The target is the type IV pilus assembly protein PilZ from Pseudomonadota.

Target sequence: MEPIKISFSLADRAALHNHYLPMVKGGGLFVPTKEALNFGDRVQVQVELLSEKQKAAVPGRVVWITPGGAIRSLAQGVGIQIIGEHQPRIQQYFEGLLGDNLLQAPPRACY

Starting nanobody, numbered sequentially along the chain: EVQLVESGGGLVQAGGSLRLSCVASGITVSDSMLAWYRQPPGNERDWVATILGGVIDYADSVKGRFTVSRDNAKNTLYLQMNSLEPEDTATYYCWDFFDKIWGQGTLVTVSS

The predicted pose of the binder on its target:
Amino acid sequence: MEPIKISFSLADRAALHNHYLPMVKGGGLFVPTKEALNFGDRVQVQVELLSEKQKAAVPGRVVWITPGGAIRSLAQGVGIQIIGEHQPRIQQYFEGLLGDNLLQAPPRACY
Amino acid sequence: EVQLVESGGGLVQAGGSLRLSCVASGITVSDSMLAWYRQPPGNERDWVATILGGVIDYADSVKGRFTVSRDNAKNTLYLQMNSLEPEDTATYYCWDFFDKIWGQGTLVTVSS
Repeated sequence: MEPIKISFSLADRAALHNHYLPMVKGGGLFVPTKEALNFGDRVQVQVELLSEKQKAAVPGRVVWITPGGAIRSLAQGVGIQIIGEHQPRIQQYFEGLLGDNLLQAPPRACY
Repeated sequence: EVQLVESGGGLVQAGGSLRLSCVASGITVSDSMLAWYRQPPGNERDWVATILGGVIDYADSVKGRFTVSRDNAKNTLYLQMNSLEPEDTATYYCWDFFDKIWGQGTLVTVSS
């Protein structure tokens, strides 16, 4: 089954920090999107890190959905669990970019 | 210890084709997230394509003309470039996301 492709851009490592979900098993990403996605959907996330000039490919599964609407400034989007045989290497890649900030509970763009 | 070595660049006329190779050592190409980038003369590096597992994403400017593939027996990543245009003139690099290693690059020149 072919995964649904979604993409988003992050200006820098601070923006990555605000979208990275260290509490998700194996690491996760919050992806702002209006795509009609369902819990458990397989996705391929293209993550553009603008300051790094990098476009990474991240296989994932939808584990959280924030619906559309302006309720308490919540952004519409999905939480993605990183999955697949390369998950540990992808997790290490993102956590390496973030450094020690993973020890703190950062503000999230959508909570 | 991880190395990426690009080859296959050269001079080609517009409309022509060229296949670039990126030979890896210290990693297995099928287990890595790899990408092709290009740097036009006097410009910044631009993303061309990323491959991880069976999924490949392409920049809009190359879709339908460029194809990424792998040969696991030779531990090599390929970029097949068809319908080349002068705007494709650049030094082409392969990139390994997991080890944060660039290759040395191979120059492609497309003449009109």

All structures and binding effects described here are computational predictions, not laboratory measurements.

## Mutant 1

D31->T replaces a CDR1 aspartate that forms a backbone hydrogen bond with target H86 and lies near the like-charged target E85. For this variant, the predicted affinity declines. No reliable pose emerges to explain why removing a potential repulsion fails to help. The starting nanobody remains the working design.

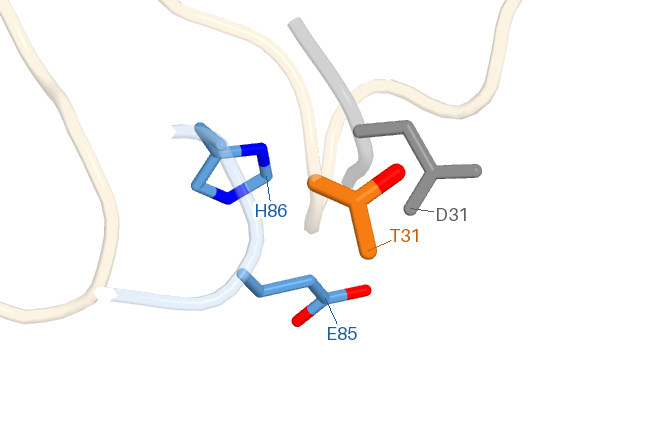
D31->T beside target E85 and H86, with the old side chain gray, the new one orange and target residues blue. In every panel, a dashed line is a polar contact in that particular model; the text follows the consensus of the predictions, so the two can differ.

## Mutant 2

D57->N neutralizes a CDR2 residue that forms a salt bridge with target K5. With this substitution, the binder is expected to bind less avidly. Its placement becomes uncertain, possibly because this design depends on the charge pair, and D57 is retained.

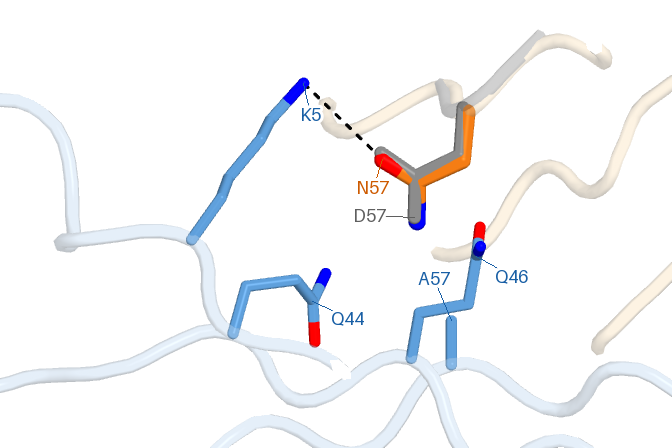
D57->N with target K5, Q44, Q46 and A57.

## Mutant 3

S32->G + L52->F + G53->K alters CDR1 and CDR2. Binder L52 rests against target A57, P59 and H86, while the other two only graze H86. If these substitutions are introduced, binding is predicted to weaken greatly. No dependable pose results, and the set is dropped. Added bulk in CDR2 may crowd the interface, but the three effects cannot be separated.

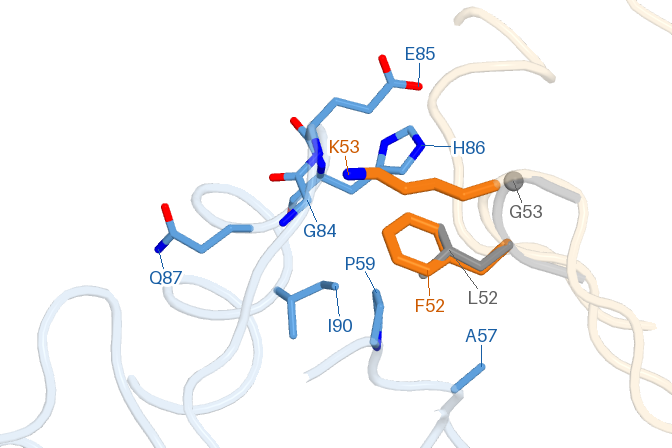
L52->F + G53->K superimposed on the earlier pose, near target A57, P59 and H86.

## Mutant 4

W95->T shrinks a CDR3 residue that lies against target Q54 and hydrogen-bonds to it. For this variant, the computed affinity falls sharply. The complex is not confidently modelled, perhaps because threonine is too short to reach Q54. The working design is unchanged.

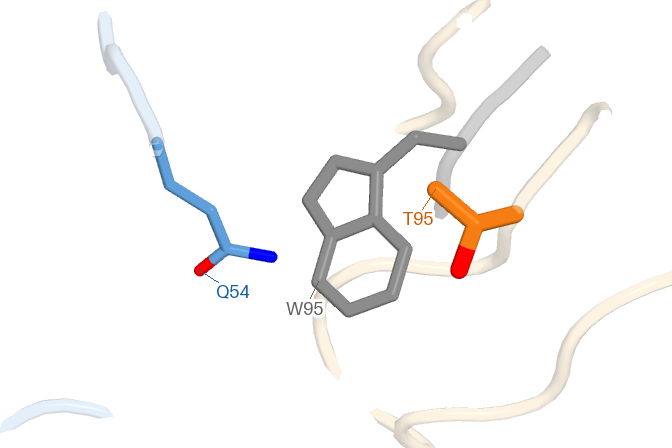
W95->T beside target Q54.

## Mutant 5

S30->P changes a CDR1 residue in marginal contact with target H86. With proline, the binder is expected to bind much as before. The contact stays marginal, suggesting that this side chain contributes little, and the substitution is not adopted.

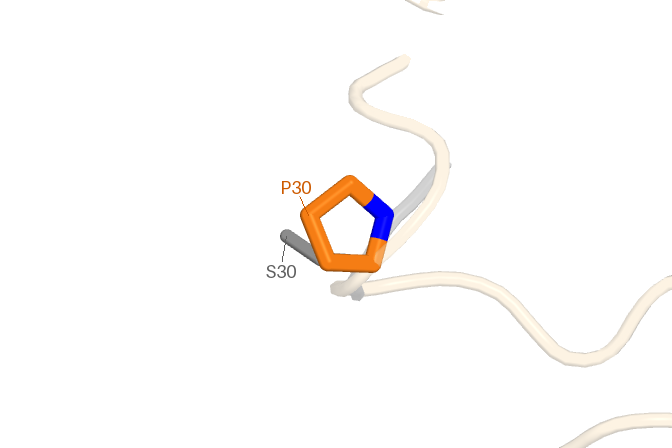
S30->P, with no target residue near enough to draw.

## Mutant 6

S30->R + D31->I + S32->I rewrites the CDR1 stretch beside target H86, including the residue that forms the backbone hydrogen bond. If all three are introduced, modelled binding weakens severely. No trustworthy pose is found, and the mutant is discarded. Three larger side chains together may distort the loop.

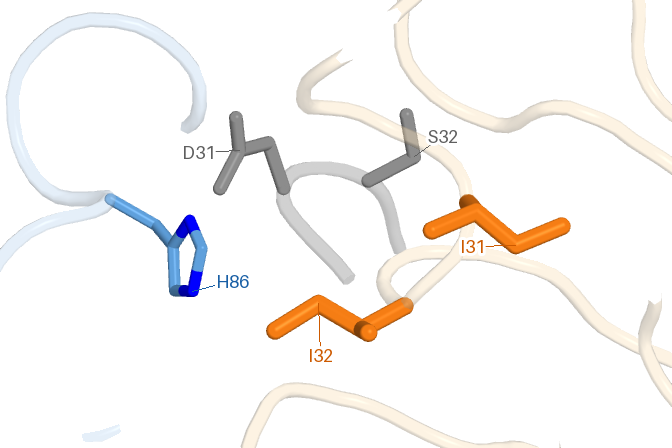
D31->I + S32->I overlaid on the earlier pose, beside target H86.

## Mutant 7

T50->Y enlarges a CDR2 residue that hydrogen-bonds to the backbone of target K55. For this variant, the predicted affinity declines steeply. The binder has no well-defined placement, plausibly because an aromatic ring cannot fit so close to the target strand. T50 stays.

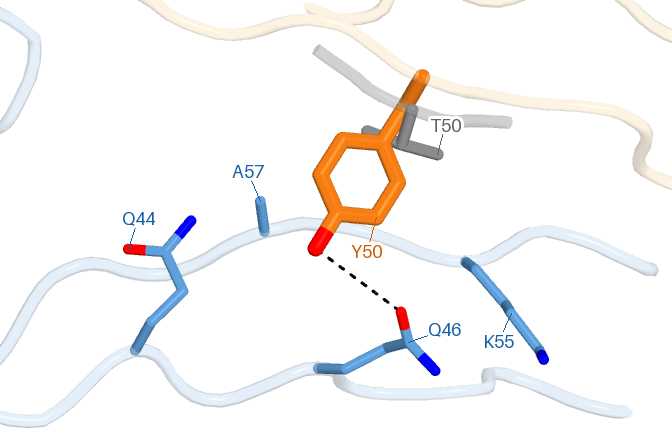
T50->Y with target Q44, Q46, K55 and A57.

## Mutant 8

T50->L puts an aliphatic side chain opposite the same target K55 backbone. With leucine, the binder is expected to bind far less avidly. The pose is again uncertain, and T50 is kept. Both results suggest that this site needs a small hydrogen-bonding residue.

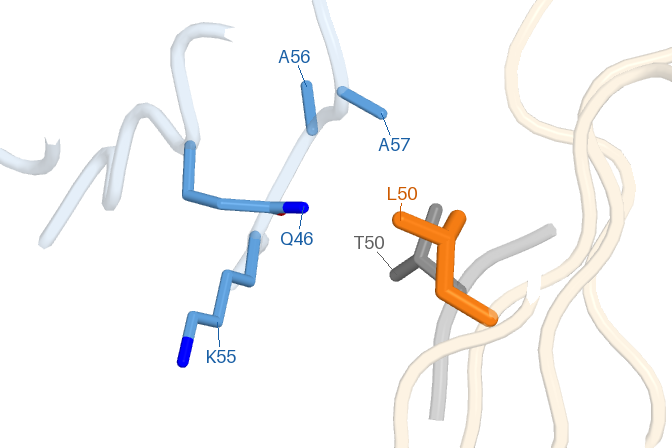
T50->L with target Q46, K55, A56 and A57.

## Mutant 9

M33->Q + V55->T + D57->N affects CDR1 packing against target A56 and A57, CDR2 packing against target Q44, and the salt bridge to target K5. If these are introduced, computed binding weakens greatly. No reliable pose remains, and the set is rejected. D57->N is unfavorable alone, and making two hydrophobic contacts polar probably adds to the cost.

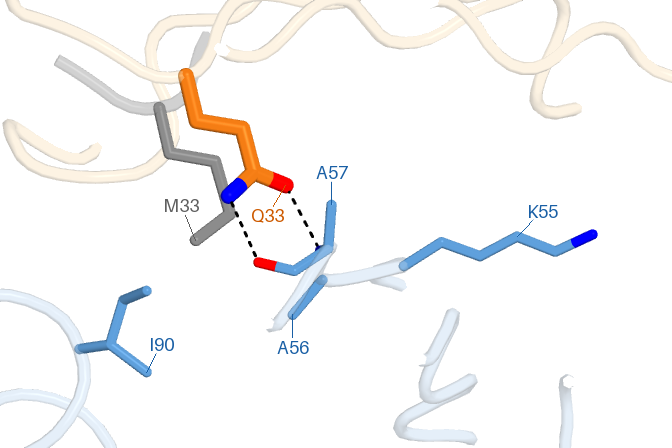
M33->Q with target K55, A56, A57 and I90.

## Mutant 10

L52->G + D57->E + F98->Y removes the side chain lying against target A57, P59 and H86, lengthens the partner of target K5, and adds a hydroxyl to the CDR3 ring contacting target R89 and I90. For this variant, the predicted affinity drops sharply. Without a credible pose, lost leucine packing is only one possible cause. None of the substitutions is kept.

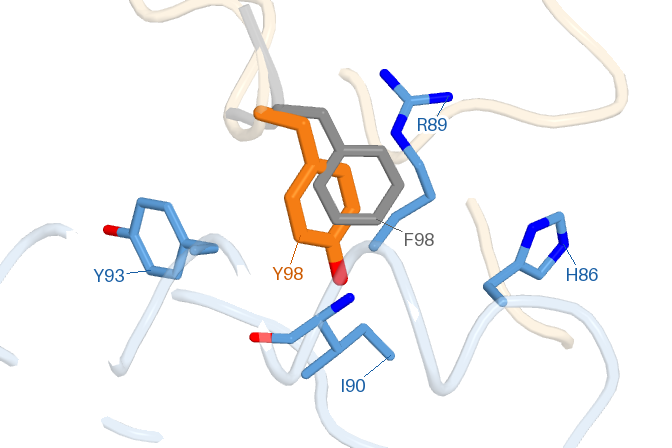
F98->Y placed on the earlier pose, with target H86, R89, I90 and Y93.

## Mutant 11

W95->Q exchanges the CDR3 ring that contacts and hydrogen-bonds to target Q54 for a flexible amide. With this substitution, the binder is expected to bind more avidly, and the mutant becomes the working design.

Binder Q95 keeps the hydrogen bond without the packing, suggesting that polar reach, which threonine lacks, matters more than bulk. Binder V55 gains contact with target P3, while binder Y37, T50 and K100 lose interactions with target K53, K55 and Y93, respectively. The contacts therefore do not fully explain the gain.

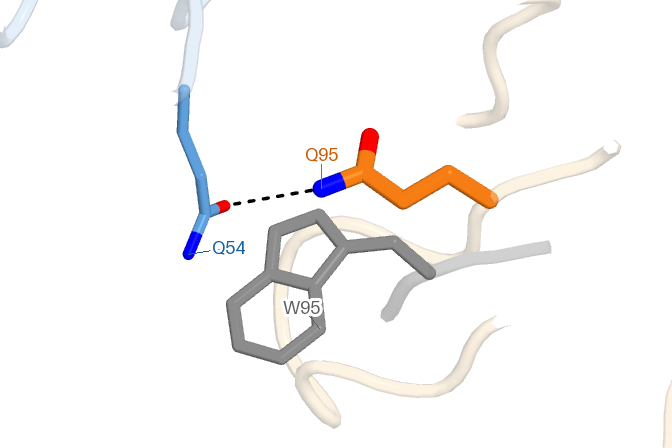
W95->Q beside target Q54.

## Mutant 12

I56->T + D57->M + F97->L spans CDR2 and CDR3. Binder I56 has a backbone hydrogen bond with target K5, D57 engages target K5 and Q46, and F97 covers target Q54, K55, A56 and Y93. If these are introduced, predicted binding stays about the same.

Binder T56 only brushes target Q44, M57 lies against target Q46, K55 and A57, and L97 retains only target A56. The hydrogen bonds from binder Y37 and T50 to the target backbone return, possibly offsetting those lost at target K5 and H86. The set is not carried forward.

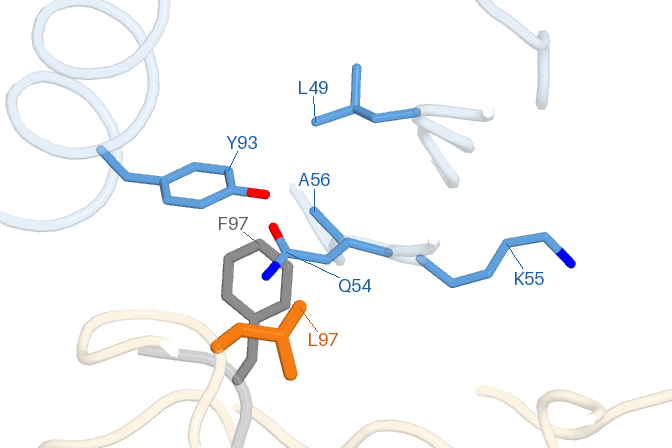
F97->L with target L49, Q54, K55, A56 and Y93.

## Mutant 13

D57->M alone replaces the aspartate that pairs with target K5 and hydrogen-bonds to target Q46. For this variant, the computed affinity declines greatly. Methionine contacts target Q44, V45, Q46 and A57, but binder Q95 loses its bond to target Q54. In this background, the new packing apparently cannot make up for the lost polar interactions, and the mutant is set aside.

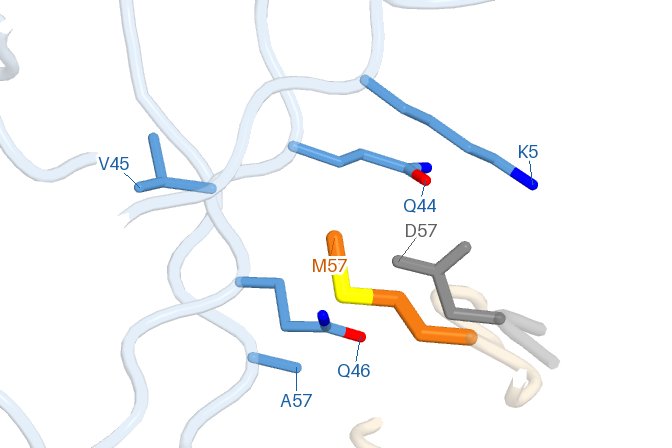
D57->M with target K5, Q44, V45, Q46 and A57.

## Mutant 14

S30->R + V55->I + F97->L changes all three loops. Binder S30 has no stable contact, V55 touches target P3 and Q44, and F97 covers target Q54 to A56 and Y93. With these substitutions, the binder is expected to bind far more avidly, and all three enter the working design.

Binder R30 merely grazes target H86, I55 rests against target Q44 and P59, and L97 contacts target Q54 and A56, adding a backbone hydrogen bond to Q54. Binder Y37 and T50 regain their bonds to the target backbone, although some contacts with target A57 and H86 disappear. Those bonds return in both mutants containing F97->L, so the smaller residue may help the binder settle against the strand, but no substitution can be credited alone.

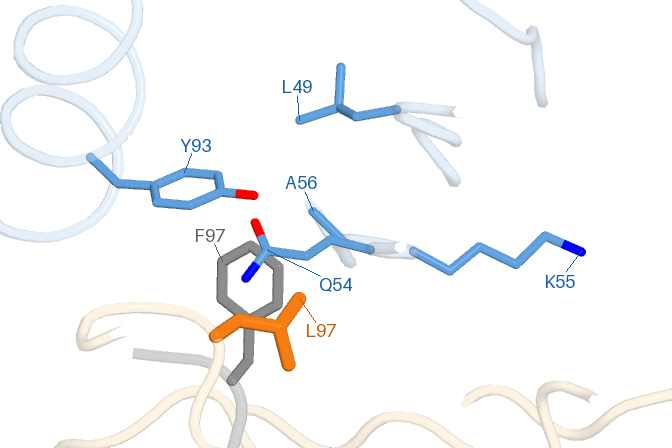
F97->L near target L49, Q54, K55, A56 and Y93.

## Mutant 15

G54->S + D57->M + K100->R alters CDR2 and CDR3. Binder G54 has no stable contact, D57 now hydrogen-bonds to target Q44, and K100 pairs with target E52 near the like-charged target R13. If these are introduced, binding is predicted to improve, and the mutant becomes the working design.

Binder S54 still lacks a steady partner, while M57 lies across target Q46, K55 and A57. Binder R100 trades the salt bridge for packing against target L97, and framework W102 gains contact with target K53. Methionine may be tolerated here because the aspartate it replaces no longer pairs with target K5, although its own contribution is not isolated.

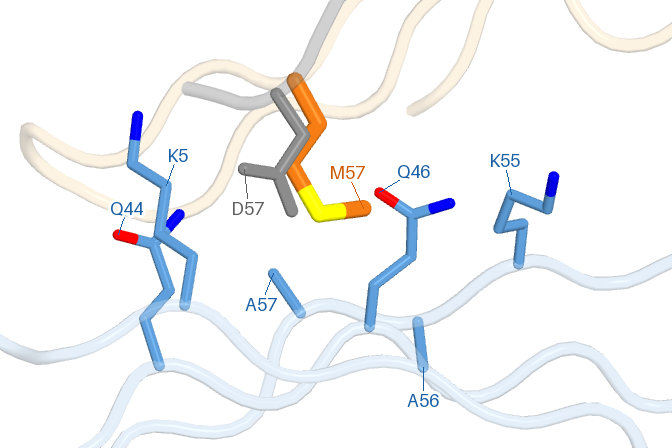
D57->M with target K5, Q44, Q46, K55 and A57.

## Mutant 16

F98->W enlarges the CDR3 ring resting against target helix residues R89, I90 and Y93. For this variant, the predicted affinity holds steady. Tryptophan touches the same residues, so its extra surface seems to add little. Binder M33 regains target A57, but framework E44 loses its salt bridge with target K53. F98 is retained.

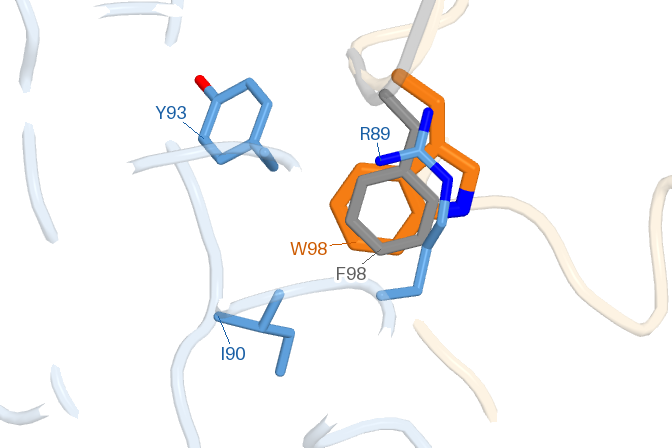
F98->W with target R89, I90 and Y93.

## Mutant 17

L52->E + F98->W + R100->F changes the leucine contacting target H86 and I90, the ring against the target helix, and the arginine touching target L97. With these substitutions, the binder is expected to bind far less avidly. No reliable pose is obtained, and the set is dropped. Since F98->W alone is tolerated, suspicion falls on the other two, perhaps through burial of a charge at binder position 52.

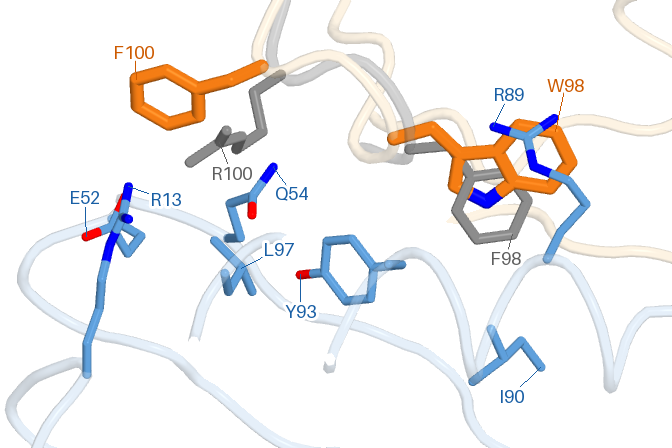
F98->W + R100->F overlaid on the earlier pose, with target R13, E52, R89, Y93 and L97.

## Final design and target preferences

The best design is mutant 15, which carries S30->R + G54->S + V55->I + D57->M + W95->Q + F97->L + K100->R. Its interface is confidently modelled, and it is predicted to bind far better than the starting nanobody.

Final sequence: EVQLVESGGGLVQAGGSLRLSCVASGITVRDSMLAWYRQPPGNERDWVATILGSIIMYADSVKGRFTVSRDNAKNTLYLQMNSLEPEDTATYYCQDLFDRIWGQGTLVTVSS

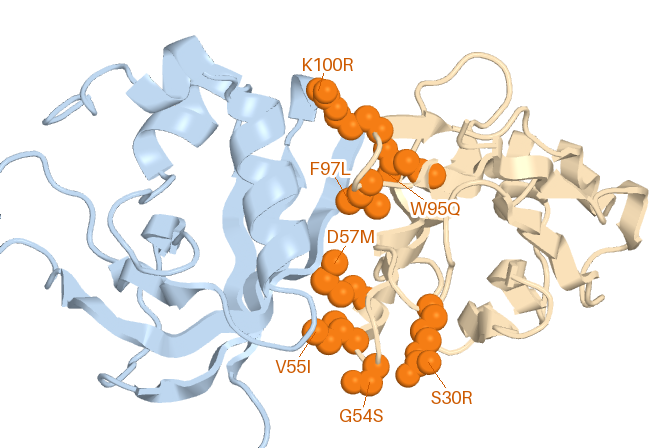
The final complex, with the target pale blue, the binder pale orange and side chains that differ from the start as orange spheres.

The predictions favor a binder that fits closely along the target strand from K53 to A57. Binder Y37, T50 and Q95 hydrogen-bond to its backbone, M33, W47, L97 and W102 pack against it, and E44 pairs with target K53. Binder position 50 appears to need a small polar side chain, and position 95 a longer hydrogen-bonding one.

Around this strand, the favored contacts are largely hydrophobic. Binder L52 meets target H86 and I90, I55 meets target Q44 and P59, and either phenylalanine or tryptophan at position 98 covers the target helix. Binder position 57 depends on context: methionine belongs to the best design, but is strongly disfavored as a lone replacement for an aspartate paired with target K5.

The predictions argue against tyrosine or leucine at binder position 50, threonine at 31 or 95, and asparagine in place of the salt-bridged D57. Replacing binder L52 or M33 also looks unfavorable, although that evidence comes only from combined substitutions.